Tuning a minibinder against the NUDIX enzyme YjhB

The target is YjhB from Aestuariispira insulae, an ADP-ribose pyrophosphatase of the NUDIX family.

Target sequence: MIMADGERFKLPASVFVMAREAGRVLLLRRNNTGWMDGHFSLPAGRIKGGETLVSAARRELEEETSLVAKESALFLAHVLHSRNEDGQEWTGYFFECSRFDGSPYLNEPNKHDRLGWYEADQYPSPLVPYVAQALSAIRCSQPFSAYGWAATG

Starting binder, 79 residues: LDPIHLFDRRTRSGRRERVRAQVVERRDRDGNPMIVMIVRGEDGSFLEQFPVSEQTLEEAEREAIRLFREFDREVYGAQ

The predicted pose of the binder on its target:
């Protein structure tokens, strides 16, 4: 007999890394992904089983950009609860990192077509909207925000 | 590999900045060859990179310069 608790709501989690250097933030432009292509975002990805959030953040930073950070250099700065236009929900964990080794490298050119350091008053346009919200919230020391919920009332 | 292009830009704060841009061949994460434009500050610090998908190096360099100017205007505007 199959138990009804198999219908429990599940909330996917993604990690983001706001890498900082000399007043600039590392951003990548999405391309060929089928979602928000042409928009700049942070190094990011969905968590995998068997890893912590900070381990996932470290892994995604290195995989996408070749920057290598110790977990002790990654600090959780913001948590964002998003609801997409299609009703899909997810939670984003935004880590800030200002100590790392290496130089940025465009490791996934089939998914990103630009990578660079950008000053906050000169972020390229467009940013992924929830990334823009998170960057603003971090600047204002806001630990939590919701994105895409206004239409639900 | 060899040609370095010099561009002047003015940031939104009004600061004048000279950058060095060079088209190079490199490998992606899977080891596949790709051609990229790399942009650095005068001090050699990395600023940005983007891939170019043209068939010949000459075409890739021409397209990289065009893309650089389009993106530079988008980010910094016509100052």
């Amino acid at each position: 007999m199959i138990m009804a608790d198999g219908e429990r709501f599940k909330l996917p989690a993604s990690v983001f890394v706001m890498a900082r250097e000399a007043g600039r933030v590392l951003l990548l432009r999405r391309n060929n992904t089928g979602w928000m292509d042409g928009h700049f975002s942070l190094p990011a990805g969905r968590i995998k089983g068997g890893e912590t959030l900070v381990s996932a953040a470290r892994r995604e930073l290195e995989e996408e950009t070749s920057l290598v950070a110790k977990e002790s250099a990654l600090f959780l700065a913001h948590v964002l609860h998003s609801r997409n236009e299609d009703g899909q929900e997810w939670t984003g964990y935004f880590f800030e990192c200002s100590r790392f080794d290496g130089s940025p490298y465009l490791n996934e050119p089939n998914k990103h077509d630009r990578l660079g350091w950008y000053e906050a008053d000169q972020y390229p346009s467009p940013l992924v909207p929830y990334v823009a919200q998170a960057l603003s919230a971090i600047r204002c020391s806001q630990p939590f925000s919701a994105y895409g919920w206004a239409a639900t009332g | 590999l060899d040609p370095i292009h010099l561009f002047d830009r003015r940031t939104r704060s009004g600061r004048r900045e000279r950058v060095r841009a060079q088209v190079v061949e490199r490998r992606d994460r899977d080891g596949n060859p790709m051609i990229v434009m790399i942009v650095r500050g005068e001090d050699g610090s990395f600023l940005e990179q983007f891939p170019v998908s043209e068939q010949t190096l000459e075409e890739a360099e021409r397209e990289a310069i065009r893309l650089f100017r389009e993106f530079d205007r988008e980010v910094y505007g016509a100052q």

The site centers on the target's strand from Asp113 to Tyr118 and the loops on either side. The binder pairs its fourth strand with this one, while its loops, other strands and helix reach the surrounding surface. All structures and outcomes here come from computation, with none measured by experiment. Each trial mutates the incumbent, the best binder so far.

Trial 1. Problem: Loop residue Phe46 rests against the target's Pro104, Leu115 and Trp117, so what does p.Phe46Leu do? Solution: The variant is predicted to bind more weakly. Leucine reaches only Pro104, and binder Arg27 loses its backbone hydrogen bond to target Tyr105. The smaller side chain probably underfills this hydrophobic patch.

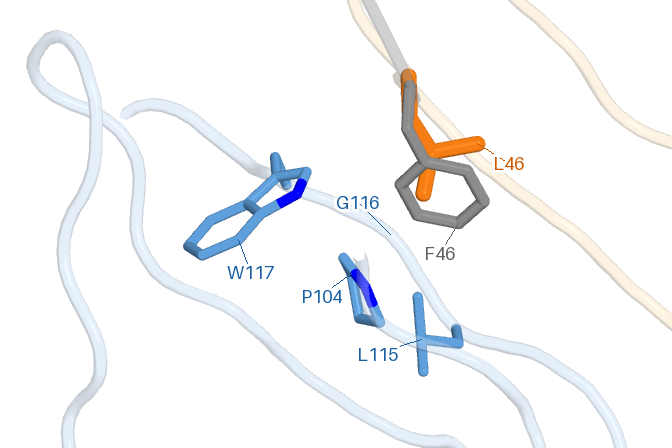
Close-up of p.Phe46Leu, with the old side chain gray, the new one orange, and target Pro104, Leu115 and Trp117 blue. The close-ups each come from a single predicted structure, whose polar contacts are dashed; the text counts only contacts that most of the models share.

Trial 2. Problem: On the second strand, Arg26 packs against target Tyr105 and Arg27 hydrogen-bonds to it through the backbone, while helical Glu74 grazes target Arg29 and Ser125. How does p.Arg26Glu + p.Arg27Lys + p.Glu74Met fare? Solution: The calculation disfavors it. Both Tyr105 contacts survive, but Met74 finds no steady partner, and hydrogen bonds from binder Arg29 to target Asn107 and binder Gln49 to target Pro104 disappear. No single mutation can be blamed.

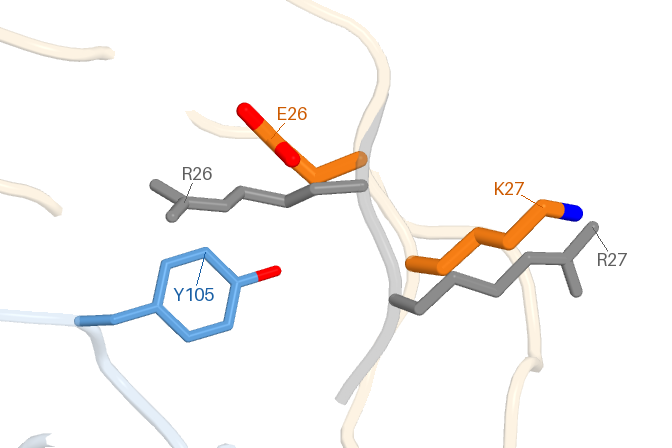
p.Arg26Glu and p.Arg27Lys beside target Tyr105.

Trial 3. Problem: Strand residues Thr11 and Asp28 touch target Gln122 and Pro109 respectively, and Glu48 forms a salt bridge with target Arg114. What follows from p.Thr11Asn + p.Asp28Glu + p.Glu48Ser? Solution: It is expected to be a much weaker binder, with no reliable placement on the target. Serine cannot form the salt bridge, which may contribute alongside the other changes.

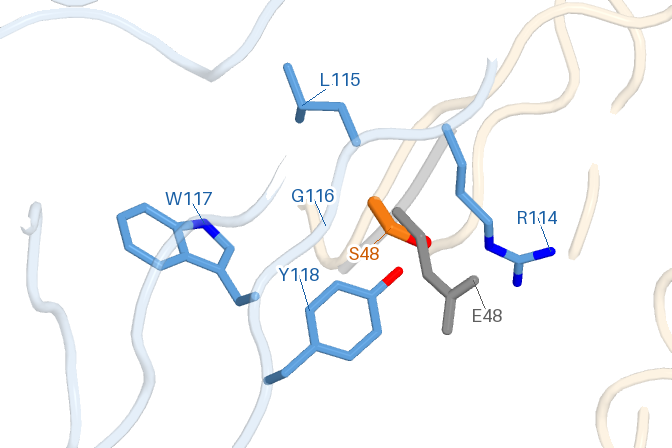
p.Glu48Ser, overlaid on the incumbent's pose, by the target strand from Arg114 to Tyr118.

Trial 4. Problem: Gln49, on the fourth strand, packs against target Tyr105 and Leu106, hydrogen-bonds to the backbone of Pro104 and Leu106, and pairs backbones with Leu115. What happens with p.Gln49Trp? Solution: It is strongly disfavored by the calculation, which finds no dependable binding arrangement. The rigid indole is probably too bulky for the space between target loop and strand.

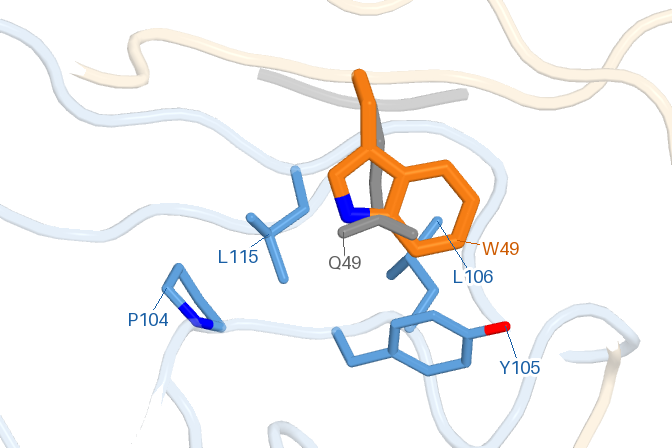
p.Gln49Trp with target Pro104, Tyr105, Leu106 and Leu115.

Trial 5. Problem: With Gln49 still making those polar and packing contacts, what does p.Gln49Met do? Solution: This variant is predicted to bind more tightly and becomes the incumbent. Methionine gives up the side-chain hydrogen bonds but keeps the packing on target Tyr105 and Leu106 and the pairing with Leu115. A similarly slender but nonpolar chain likely suits these hydrophobic neighbors better.

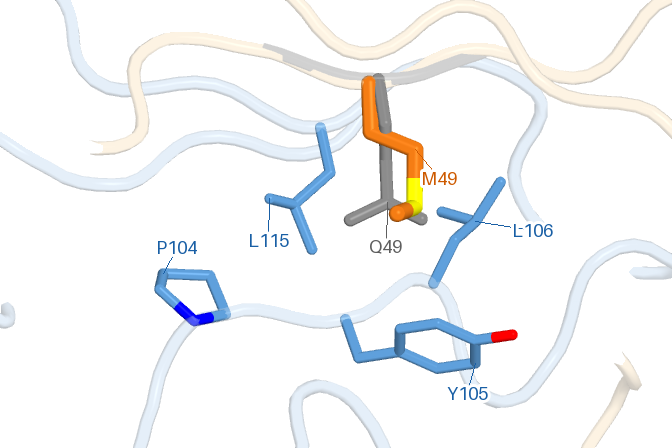
p.Gln49Met with target Pro104, Tyr105, Leu106 and Leu115.

Trial 6. Problem: Asp28 touches target Pro109, Met49 sits against target Tyr105 and Leu106, and Phe50 leans on target Arg114. How does p.Asp28Ser + p.Met49Leu + p.Phe50Leu compare? Solution: Predicted binding is far weaker, and the complex cannot be modelled with confidence. Branched leucine may fit poorly at 49, but the other mutations could also be responsible.

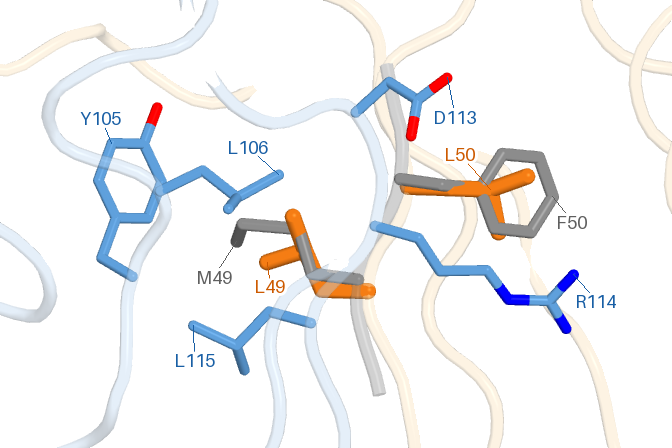
p.Met49Leu and p.Phe50Leu near target Tyr105, Leu106, Arg114 and Leu115.

Trial 7. Problem: Among the binder's strands, Glu17 salt-bridges to target Arg24, Arg26 touches target Tyr105, and Leu47 pairs backbones with target Trp117. What comes of p.Glu17Ser + p.Arg26Gln + p.Leu47Tyr? Solution: It is expected to be a weaker binder. Gln26 and Tyr47 keep the old contacts, Tyr47 adds packing on Arg24, and binder Glu48 gains a hydrogen bond to target Tyr118. Ser17 loses touch with the target, and the missing salt bridge may outweigh those gains.

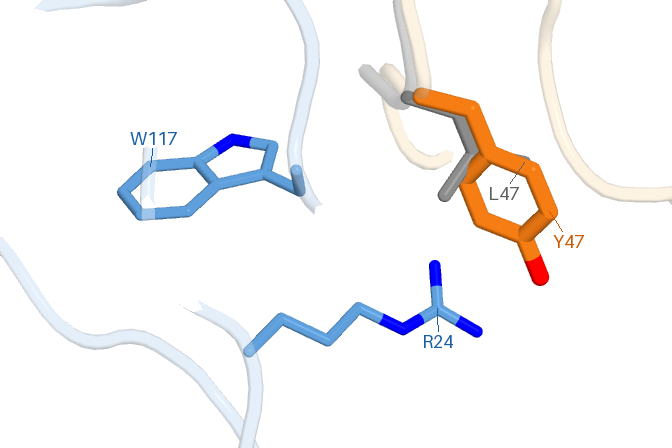
p.Leu47Tyr with target Arg24 and Trp117.

Trial 8. Problem: Arg26 lies against target Tyr105, whereas loop Ser53 and helical Ala64 have no steady target contact. What is the effect of p.Arg26Ala + p.Ser53Pro + p.Ala64Gly? Solution: The calculation favors it, and all three mutations join the incumbent. Ala26 only brushes Tyr105, and the other two still have no steady partner, so contacts do not explain the gain. Proline might stiffen its loop, but no mutation can be credited alone.

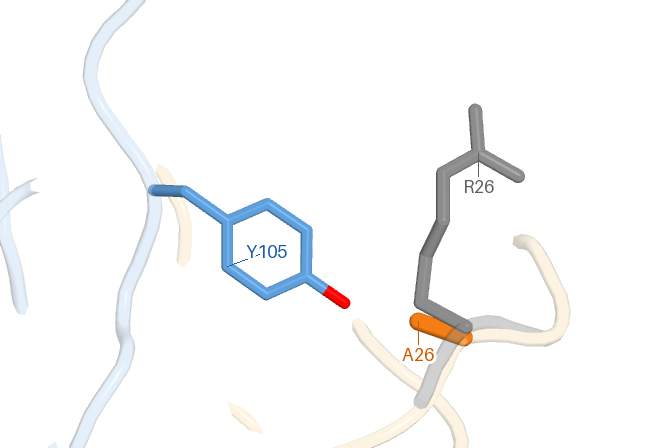
p.Arg26Ala beside target Tyr105.

Trial 9. Problem: Phe50, on the fourth strand, packs against target Arg114, so how does p.Phe50Glu fare? Solution: It is predicted to bind more weakly. Glu50 forms a salt bridge with Arg114, and binder Thr11 and Ser13 gain hydrogen bonds to target Glu119. However, binder Phe71 leaves target Phe40 and Tyr118, and binder Arg12 loses its bond to target Asp121. The ring at 50 may support nearby packing in a way a charge cannot.

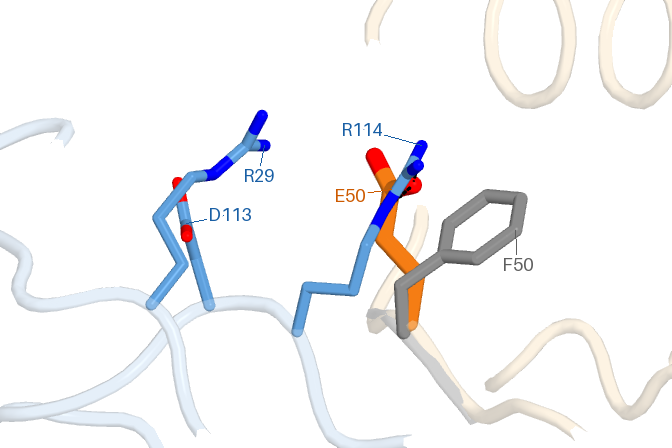
p.Phe50Glu with target Arg29, Asp113 and Arg114.

Trial 10. Problem: Arg27, Leu47 and Met49 make backbone hydrogen bonds to target Tyr105, Trp117 and Leu115 respectively, and Met49 also packs on Tyr105 and Leu106. What does p.Arg27Ile + p.Leu47Glu + p.Met49Leu do? Solution: A much weaker binder is expected, and no trustworthy pose emerges. Leu49 is a suspect, as in trial 6, though neither trial isolates it.

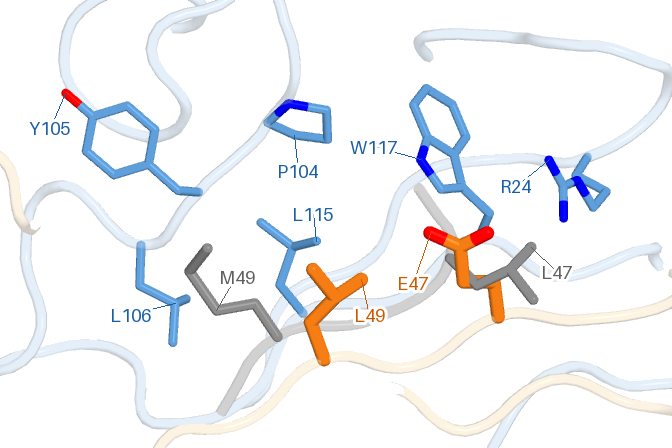
p.Met49Leu and p.Leu47Glu near target Arg24, Tyr105, Leu106, Leu115 and Trp117.

Trial 11. Problem: Third-strand Met34 touches target Tyr105 and Pro109, Glu48 meets target Arg114 and Gly116, and Pro51 packs on target Leu106 and Asp113. How does p.Met34Leu + p.Glu48Asp + p.Pro51Ala compare? Solution: Predicted binding is essentially unchanged, so the incumbent stays. Leu34 loses Tyr105, Asp48 keeps the Arg114 salt bridge, and Ala51 trades Leu106 for a backbone hydrogen bond with Asp113. Gains and losses may cancel.

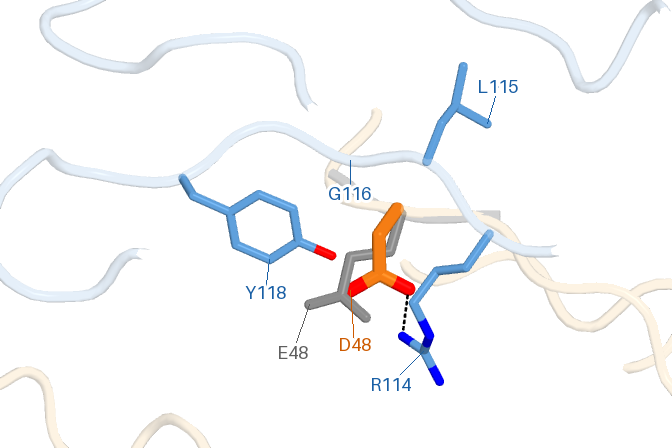
p.Glu48Asp with target Arg114, Leu115, Gly116 and Tyr118.

Trial 12. Problem: Met49 nestles against target Tyr105 and Leu106, while Phe50 packs on target Arg114 and helical Leu67 just reaches it. What happens with p.Met49Trp + p.Phe50Arg + p.Leu67Ile? Solution: The calculation heavily disfavors it and leaves its position on the target uncertain. Trp49 alone had a similar effect in trial 4, and Arg50 may add repulsion from Arg114.

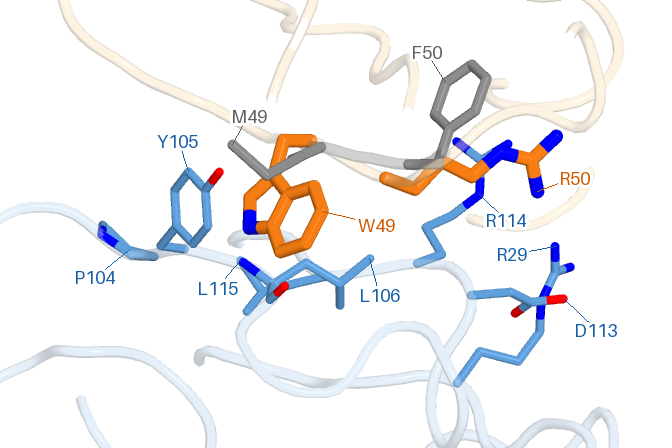
p.Met49Trp and p.Phe50Arg, overlaid on the incumbent's pose, near target Tyr105, Leu106 and Arg114.

Trial 13. Problem: Phe46 covers target Pro104, Leu115 and Trp117, Met49 touches target Tyr105 and Leu106, and helical Phe71 contacts target Phe40, Arg114, Tyr118 and Pro124. What follows from p.Phe46Leu + p.Met49Gln + p.Phe71Val? Solution: The variant is predicted to bind more weakly. Leu46 retains only Pro104, Val71 retains only Arg114, and Gln49 swaps packing on Leu106 for a hydrogen bond. Lost hydrophobic contact is a plausible cause, consistent with trials 1 and 5.

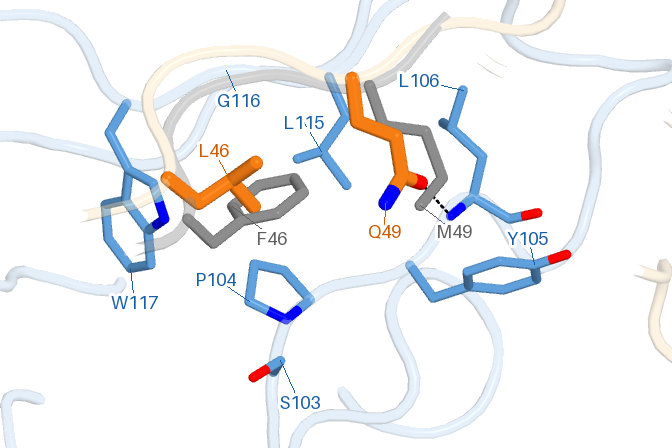
p.Met49Gln and p.Phe46Leu with target Pro104, Tyr105, Leu106, Leu115 and Trp117.

Trial 14. Problem: Given Phe46's packing on target Pro104, Leu115 and Trp117, what does p.Phe46Tyr do? Solution: It is expected to be a far weaker binder. Tyrosine hydrogen-bonds to Pro104 and, through backbone, to Trp117, but packs only on Pro104. Binder Arg12 and Arg29 also lose hydrogen bonds to target Asp121 and Asn107. Accommodating the hydroxyl may pull the ring off its hydrophobic seat.

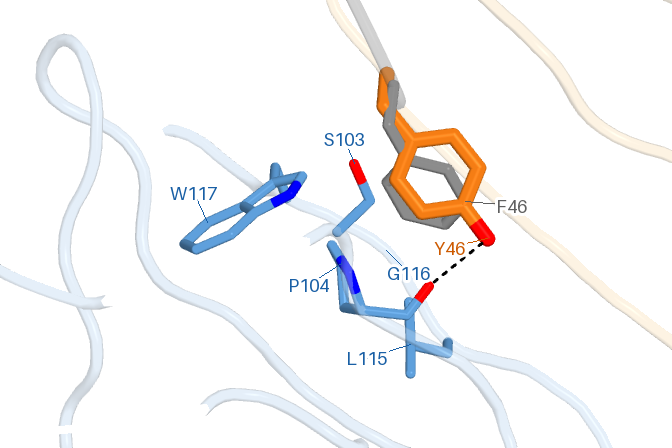
p.Phe46Tyr with target Pro104, Leu115 and Trp117.

Trial 15. Problem: From the helix, Phe71 touches target Phe40, Arg114, Tyr118 and Pro124, so how does p.Phe71Tyr fare? Solution: The calculation has no clear preference, and the incumbent remains. Tyrosine packs only on Arg114 but adds a hydrogen bond to target Arg29, which may offset the lost contacts.

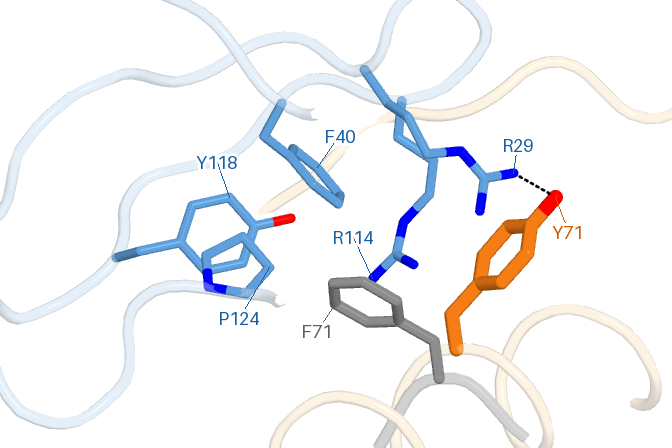
p.Phe71Tyr with target Arg29, Phe40, Arg114, Tyr118 and Pro124.

Trial 16. Problem: With Phe71 against those same target residues, what is the effect of p.Phe71Gln? Solution: Weaker binding is predicted. Glutamine hydrogen-bonds to target Arg29 and Arg114 and packs on the latter, while binder Arg12 and Arg29 lose their bonds to target Asp121 and Asn107. Since tyrosine is tolerated, an aromatic ring probably matters more here than extra polar contacts.

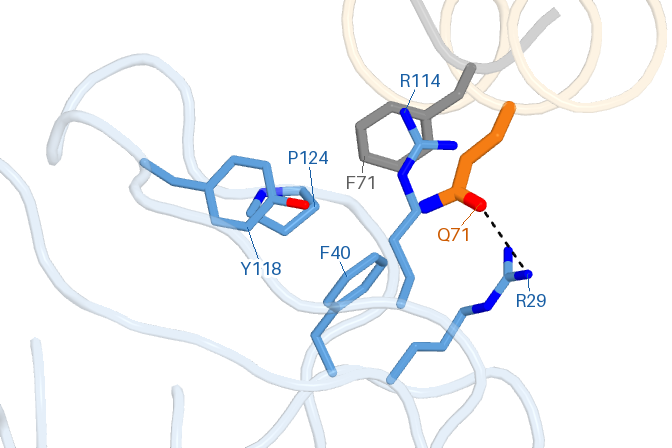
p.Phe71Gln with target Arg29, Phe40, Arg114, Tyr118 and Pro124.

Trial 17. Problem: Glu48 salt-bridges to target Arg114 and packs on target Gly116, so what comes of p.Glu48Gln? Solution: It is disfavored by the calculation. Glutamine replaces both contacts with a hydrogen bond to target Tyr118. Its shape is nearly the same as glutamate's, which points to the negative charge as the useful feature.

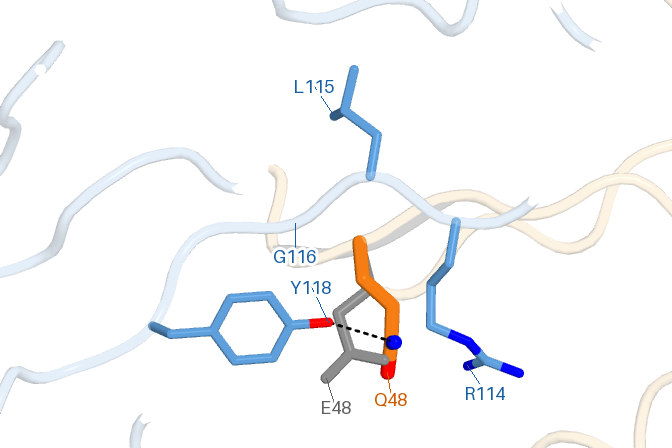
p.Glu48Gln with target Arg114, Gly116 and Tyr118.

Trial 18. Problem: Pro51, on the fourth strand, packs against target Leu106 and Asp113, so what does p.Pro51Val do? Solution: It is expected to be a stronger binder and becomes the incumbent. Valine loses Leu106 but keeps Asp113 and forms a backbone hydrogen bond with it. Unlike proline, it has an amide hydrogen to extend the strand pairing. Ala51 made this bond in trial 11 without a net gain, so valine's preference for strands may also help, or the accompanying mutations masked a benefit.

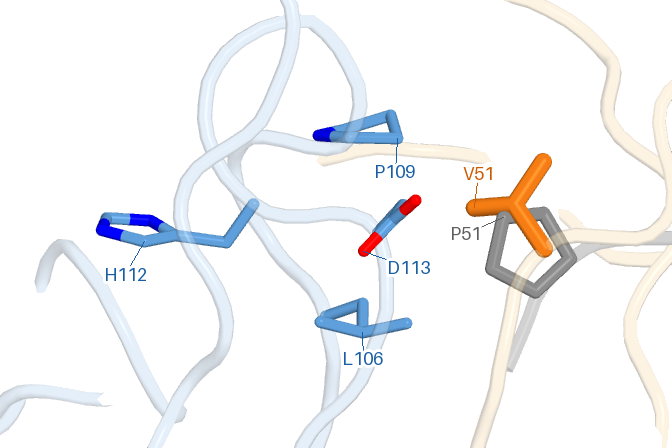
p.Pro51Val with target Leu106, Pro109, His112 and Asp113.

The best design carries p.Arg26Ala + p.Gln49Met + p.Pro51Val + p.Ser53Pro + p.Ala64Gly. It is predicted to bind far more tightly than the starting binder, with a confidently modelled interface.

Final sequence: LDPIHLFDRRTRSGRRERVRAQVVEARDRDGNPMIVMIVRGEDGSFLEMFVVPEQTLEEAEREGIRLFREFDREVYGAQ

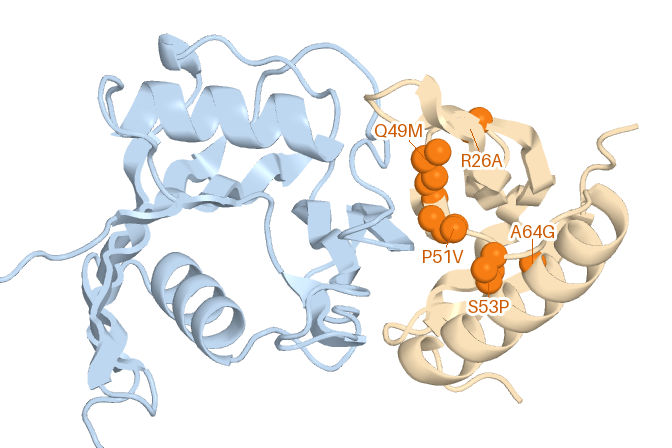
The final complex, with the target pale blue, the binder pale orange, and side chains that differ from the start as orange spheres.

For this target, the predictions favor a paired strand, with binder positions 47, 49 and 51 making backbone hydrogen bonds to target Trp117, Leu115 and Asp113. Along it, they favor an acid at 48 and phenylalanine at 50 facing target Arg114, flexible, nonpolar methionine at 49, and valine over proline at 51. On the flanks, they favor phenylalanine at 46 and an aromatic ring at 71. Salt bridges from binder Arg15 to target Glu119, and binder Arg29 to target Glu63 and Glu108, are present in the final model but untested.

The predictions argue against tryptophan at 49, leucine or tyrosine at 46, neutralizing 48, glutamate at 50 and glutamine at 71. Leucine at 49 is suspect, though seen only in combinations. At 46, 50 and 71, new polar contacts bring no predicted gain over phenylalanine's packing.